An aspartate, exposed in a loop just beyond a strand bearing valine side chains, is the most distinctive residue of this site. The target is selection and upkeep of intraepithelial T-cells protein 9-like from Marmotini, possibly a single domain of it, and the binder is a 122-residue nanobody. All structures and changes in binding described here are computed, not measured.

Target: MEILTSAIGTDIQISVQVSDTEGLLVECDSGGWFPQAEMTWRDSSGNTIPHSSKYYSQDGTGLLHLKMSVLLKNSTHGPVTCCFYNPATGQEKRAGIVIS

Starting nanobody: QVQLVESGGGSAQPGGSLRLSCAVSGSTFNIAAMGWFRQAPGKQRELVARIIRKNNRTNYADSVKGRFTISRDNGWNTVYLQSNSLKPEDSAVYYCNVIDIDAALMTVHNYWGQGTQVTVSS

Numbering is sequential along each chain and follows no antibody scheme. Initially, the nanobody's CDR2 meets that aspartate, target Asp20, while side chains from all three CDRs surround target Val18. The backbone of CDR3 pairs with the target strand at Val98 and Ser100. All mutations are in the binder, and the starting design is the first running best.

## Design 1: CDR2

With Arg57→Lys, the design ranks about level with the running best. Lysine keeps the positive charge and the salt bridge to target Asp20, so either basic side chain appears to serve. Framework Leu47 also gains contact with target Glu22. Arg57 stays.

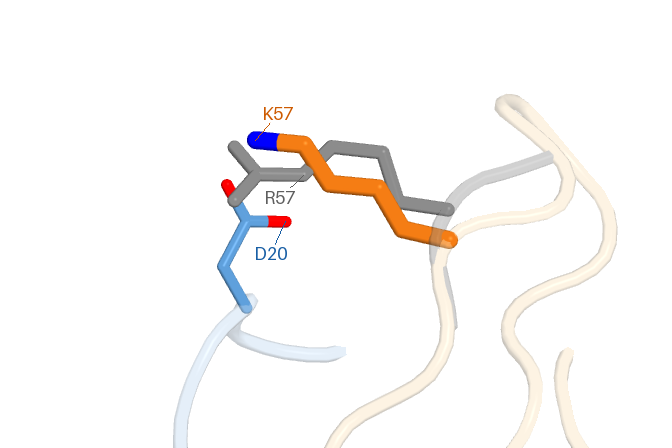
Arg57→Lys beside target Asp20, with the old side chain gray, the new one orange and the target's residues blue. Dashes in these pictures mark polar contacts in a single prediction; a bond that most other predictions lack is treated as absent in the text.

## Design 2: CDR3

Val108→Leu ranks lower. Valine lies against target Val16, Leu24, Ile97 and Ile99. Leucine preserves the backbone pairing but loses Val16, Ile97 and a further hydrogen bond to target Ser100. In this setting the longer side chain seems to fit the hydrophobic patch less well, and it is not adopted.

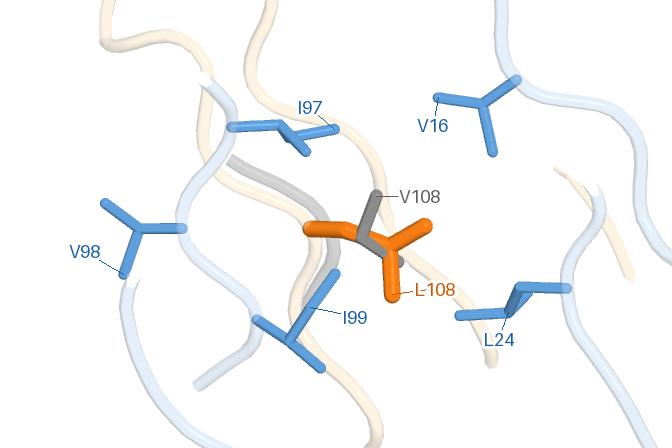
Val108→Leu with target Val16, Leu24, Ile97, Val98 and Ile99.

## Design 3: CDR3

Together, Asp100→Glu and Met106→Asn rank higher and become the running best. Neither acid at binder position 100 contacts the target steadily. Asn106 leans on target Ile97 where methionine met Ile14, and keeps the backbone hydrogen bond to Val98. Binder Ile101 gains target Gln17, while Thr107 loses target Val98 and Val108 loses target Ile97. The gain cannot be assigned to either mutation from this design.

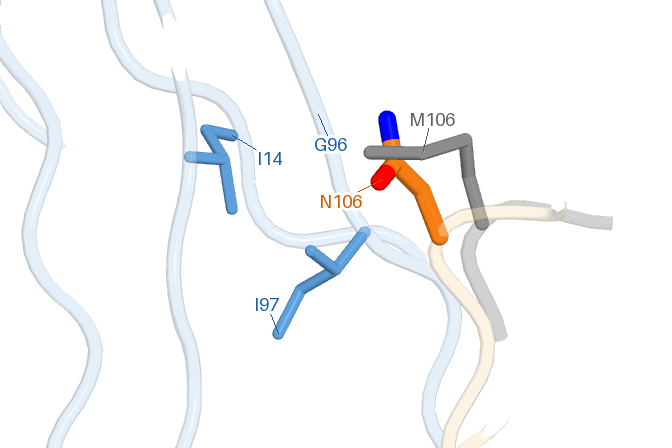
Met106→Asn with target Ile14, Gly96 and Ile97.

## Design 4: CDR2 and CDR3

Asn55→Asp with Ile99→Glu ranks far lower, and no reliable binding pose emerges. Asn55 only grazes target Asp20 in the running best, while binder Ile99 rests on target Val18. Placing one carboxylate near another, or against a hydrophobic side chain, could each be costly. Both mutations are dropped.

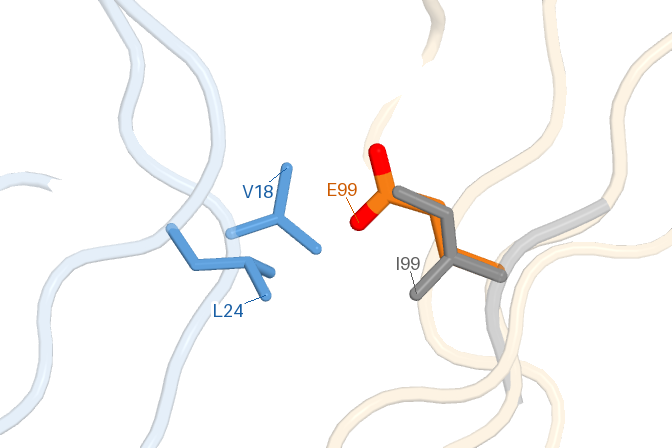
Ile99→Glu, laid onto the earlier design's pose, with target Val18 and Leu24.

## Design 5: CDR2

Arg50→Tyr on its own ranks far lower and leaves the complex without a dependable model. Arginine both lies against target Val18 and hydrogen-bonds to target Asn74. A rigid, uncharged ring probably cannot combine those roles as the long, flexible side chain does. Arg50 is retained.

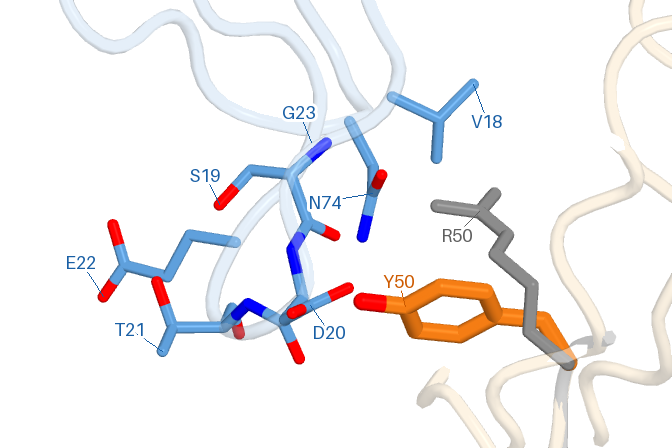
Arg50→Tyr, laid onto the earlier design's pose, with target Val18 through Gly23 and Asn74.

## Design 6: CDR3

The pair Val108→Phe and His109→Asn ranks far lower, with the binder's placement uncertain. Val108 normally sits against target Val16, Leu24 and Ile99, and His109 hydrogen-bonds to target Ser100. A phenyl ring may be too bulky beside the paired backbones, although its effect is not separable from that of the asparagine. Neither is kept.

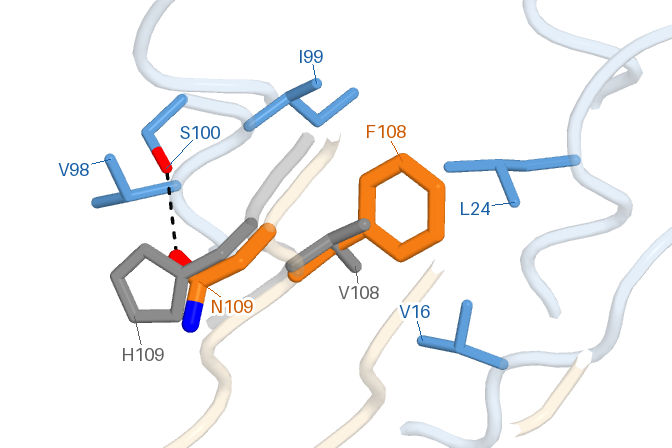
Val108→Phe and His109→Asn with target Val16, Leu24, Val98, Ile99 and Ser100.

## Design 7: CDR2

Combining Lys54→Tyr and Asn59→Asp gives a design that ranks far lower. Lysine's slight contact with target Gln17 disappears, and Asp59 loses the hydrogen bond that asparagine makes to the backbone of target Asp20. Binder Arg50 switches from target Asn74 to the Ser19 backbone, and Val108 trades target Val16 for Ile97. Both mutations make CDR2 less positive near an acidic loop, which may explain the drop. The running best stands.

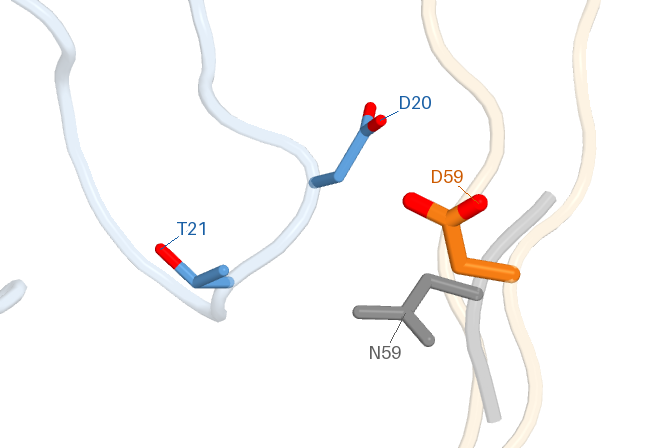
Asn59→Asp with target Asp20 and Thr21.

## Design 8: CDR2 and CDR3

Ile52→Leu plus Val108→Ala ranks lower and is set aside. Leu52 still meets target Val18 but no longer Asp20. Ala108 holds the backbone pairing yet is too short to reach target Val16, Leu24 or Ile99. Binder Arg50 again leaves target Asn74 for the Ser19 backbone, and Asn106 gains target Ile14. The uncovered hydrophobic patch is a plausible cause, though Leu52 may contribute.

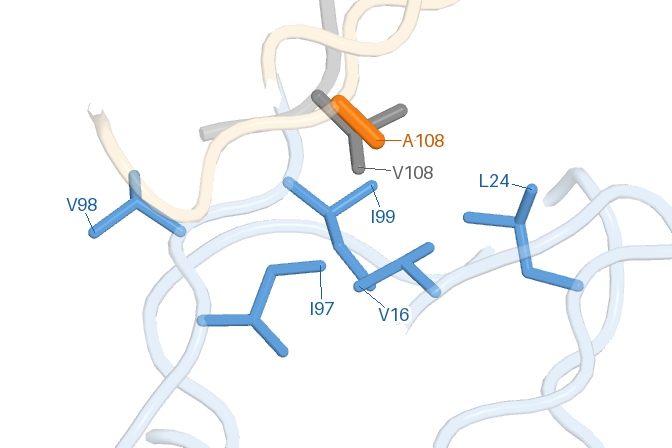
Val108→Ala with target Val16, Leu24, Ile97, Val98 and Ile99.

## Design 9: CDR3

Asn106→Arg leaves the ranking essentially unchanged. Arginine keeps the contact with target Ile97 and the backbone bond to Val98, and its longer chain also reaches Ile14. The added contact brings no evident benefit, so Asn106 remains.

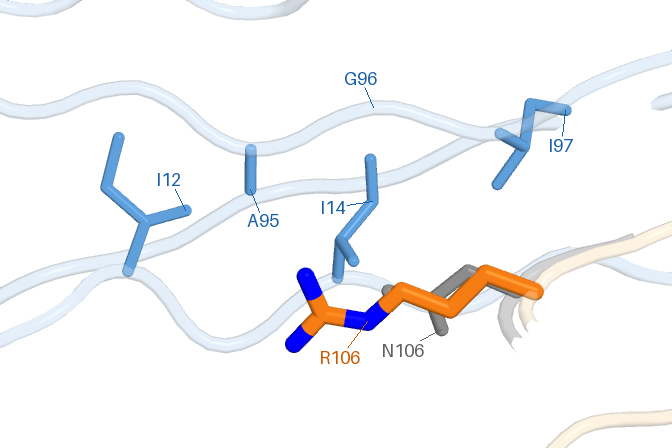
Asn106→Arg with target Ile12, Ile14, Ala95, Gly96 and Ile97.

## Design 10: CDR3

Val108→Leu, now made alongside Glu100 and Asn106, ranks higher and is carried forward. This time leucine covers target Val16 as well as Leu24 and Ile99, with the backbone pairing intact, although valine's extra hydrogen bond to target Ser100 is again lost. Binder Thr107 regains target Val98. The reversal from Design 2 suggests that the surrounding CDR3 residues decide whether leucine's extra bulk can settle onto the patch.

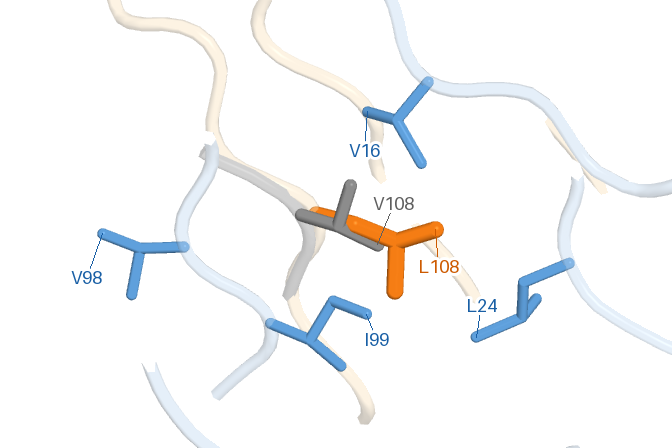
Val108→Leu with target Val16, Leu24, Val98 and Ile99.

## Design 11: CDR3

With Asn106→Met and Thr107→Arg, the design ranks far lower. Methionine keeps the backbone bond to target Val98 but gives up Ile97, and arginine only brushes Val98, on which threonine rests. Binder Ile101 loses target Gln17, while Arg50 gains bonds to the backbone of target Ser19 and Thr21. These distant changes suggest a shift in how the binder sits. The pair is discarded.

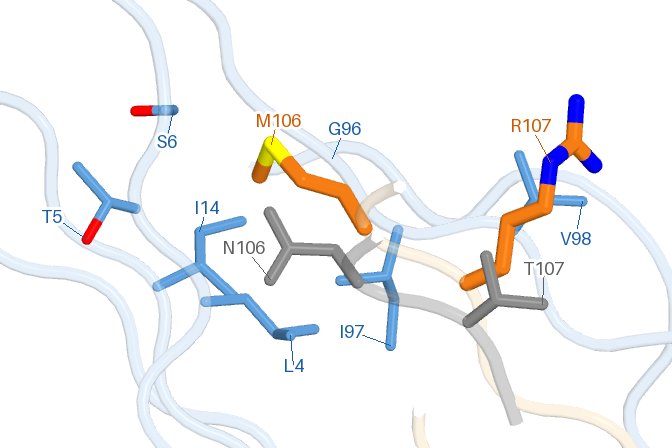
Asn106→Met and Thr107→Arg with target Leu4, Thr5, Ser6, Ile14, Gly96, Ile97 and Val98.

## Design 12: CDR3

Alone, Thr107→Arg ranks about the same as the running best and is not adopted. Contact with target Val98 fades as before, so it appears dispensable. The drop in Design 11 therefore points to Met106, either by itself or in combination with Arg107.

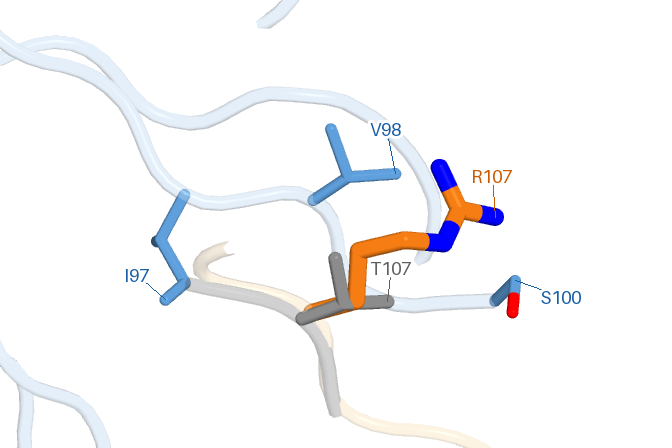
Thr107→Arg with target Ile97, Val98 and Ser100.

## Design 13: CDR3

His109→Thr ranks higher, giving a new running best. Histidine's hydrogen bond to target Ser100 dwindles to a glancing contact, and binder Thr107 loses target Val98. The contacts do not explain the gain. One possibility is that threonine, which favors extended backbones, steadies this paired stretch of CDR3.

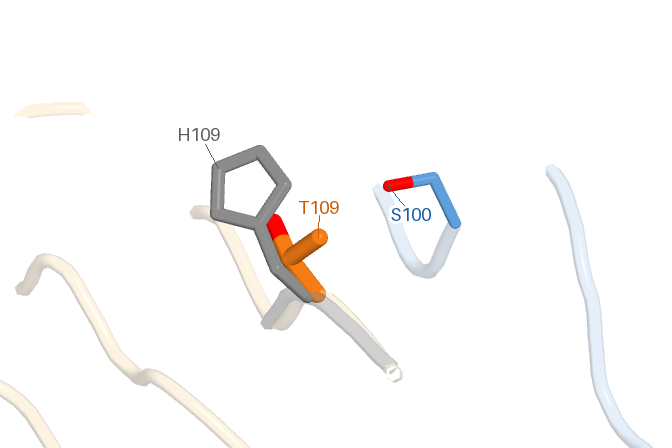
His109→Thr beside target Ser100.

## Design 14: CDR3

The ranking is lower with Asn110→Arg, so asparagine stays. Both residues pair through their backbone with target Ser100, but asparagine adds a side-chain hydrogen bond to the Ser100 backbone. Arginine instead reaches the backbone of target Asn74 and Thr76. Bonds made by a long, mobile side chain may be worth less than a short one that secures the end of the pairing.

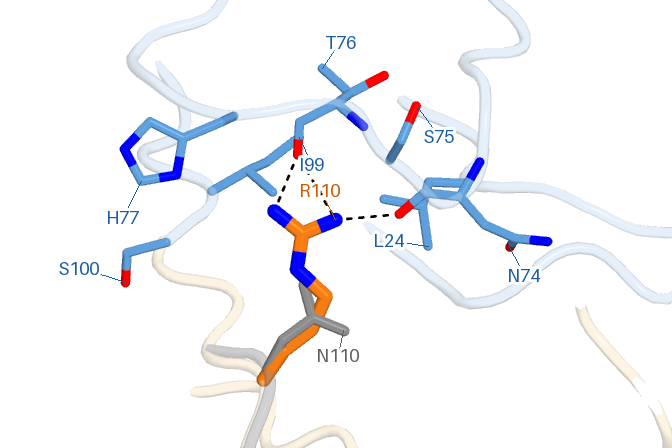
Asn110→Arg with target Leu24, Asn74 through His77, Ile99 and Ser100.

## Design 15: CDR2

Ile52→Tyr with Asn55→Arg ranks far lower and is not kept. Tyrosine holds target Val18 and exchanges contact with Asp20 for contact with Ser19, including a hydrogen bond to its backbone. Asn55 hydrogen-bonds to target Asp20 in the running best, whereas arginine finds no steady partner despite its complementary charge. Binder Asn59 also loses the Asp20 backbone. The larger side chains, singly or together, probably disturb the fit around this aspartate.

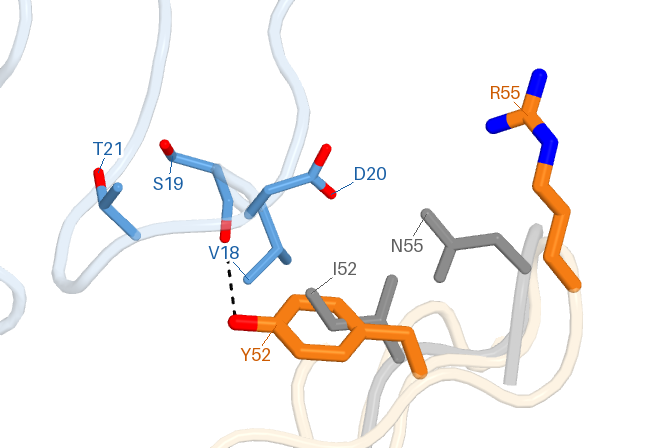
Ile52→Tyr and Asn55→Arg with target Val18, Ser19, Asp20 and Thr21.

## Design 16: CDR1

Ala33→Ser makes no clear difference to the ranking. Both small side chains touch target Val18, and the added hydroxyl gains no hydrogen bond to the target. Ala33 is kept.

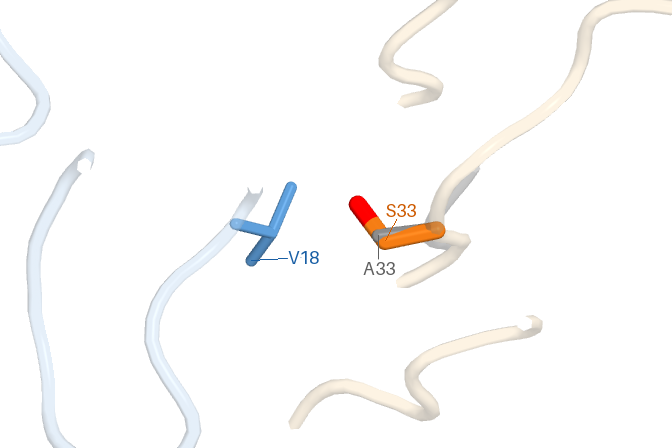
Ala33→Ser beside target Val18.

## The final design

The best design overall is Design 13, which carries Asp100→Glu, Met106→Asn, Val108→Leu and His109→Thr, all in CDR3. It ranks far higher than the start in predicted binding, and its interface is modelled with confidence.

Final nanobody: QVQLVESGGGSAQPGGSLRLSCAVSGSTFNIAAMGWFRQAPGKQRELVARIIRKNNRTNYADSVKGRFTISRDNGWNTVYLQSNSLKPEDSAVYYCNVIEIDAALNTLTNYWGQGTQVTVSS

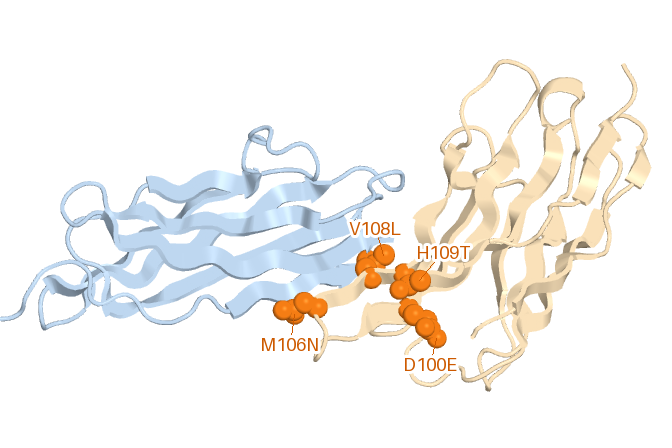
The final complex, with the target pale blue, the binder pale orange and the side chains that differ from the start as orange spheres.

## What the target wants from a binder

The predictions favor a CDR3 whose backbone, at positions 106, 108 and 110, pairs with target Val98 and Ser100. Position 108 needs a medium-sized aliphatic side chain over target Val16, Leu24 and Ile99, with leucine preferred to valine only once Glu100 and Asn106 are present. Designs carrying alanine or phenylalanine there rank lower, though each has a second mutation. Asparagine or arginine suits position 106 better than methionine appears to, and position 107 accepts threonine or arginine. Threonine is favored over histidine at 109, and asparagine over arginine at 110.

Around target Val18, the favored binder has a small residue at 33, isoleucines at 52 and 99, and Arg50, which also reaches target Asn74. Binder Ile101 covers target Val16 and Gln17, and Lys54 hydrogen-bonds to Gln17. Target Asp20 is best met by neutral hydrogen-bond donors, Asn55 and Asn59, with either arginine or lysine at 57.

Tyrosine at binder position 50 is the clearest single mutation to avoid. On the evidence of paired mutations, the predictions also disfavor new acidic side chains facing target Asp20 or Val18, and bulkier residues crowded into CDR2.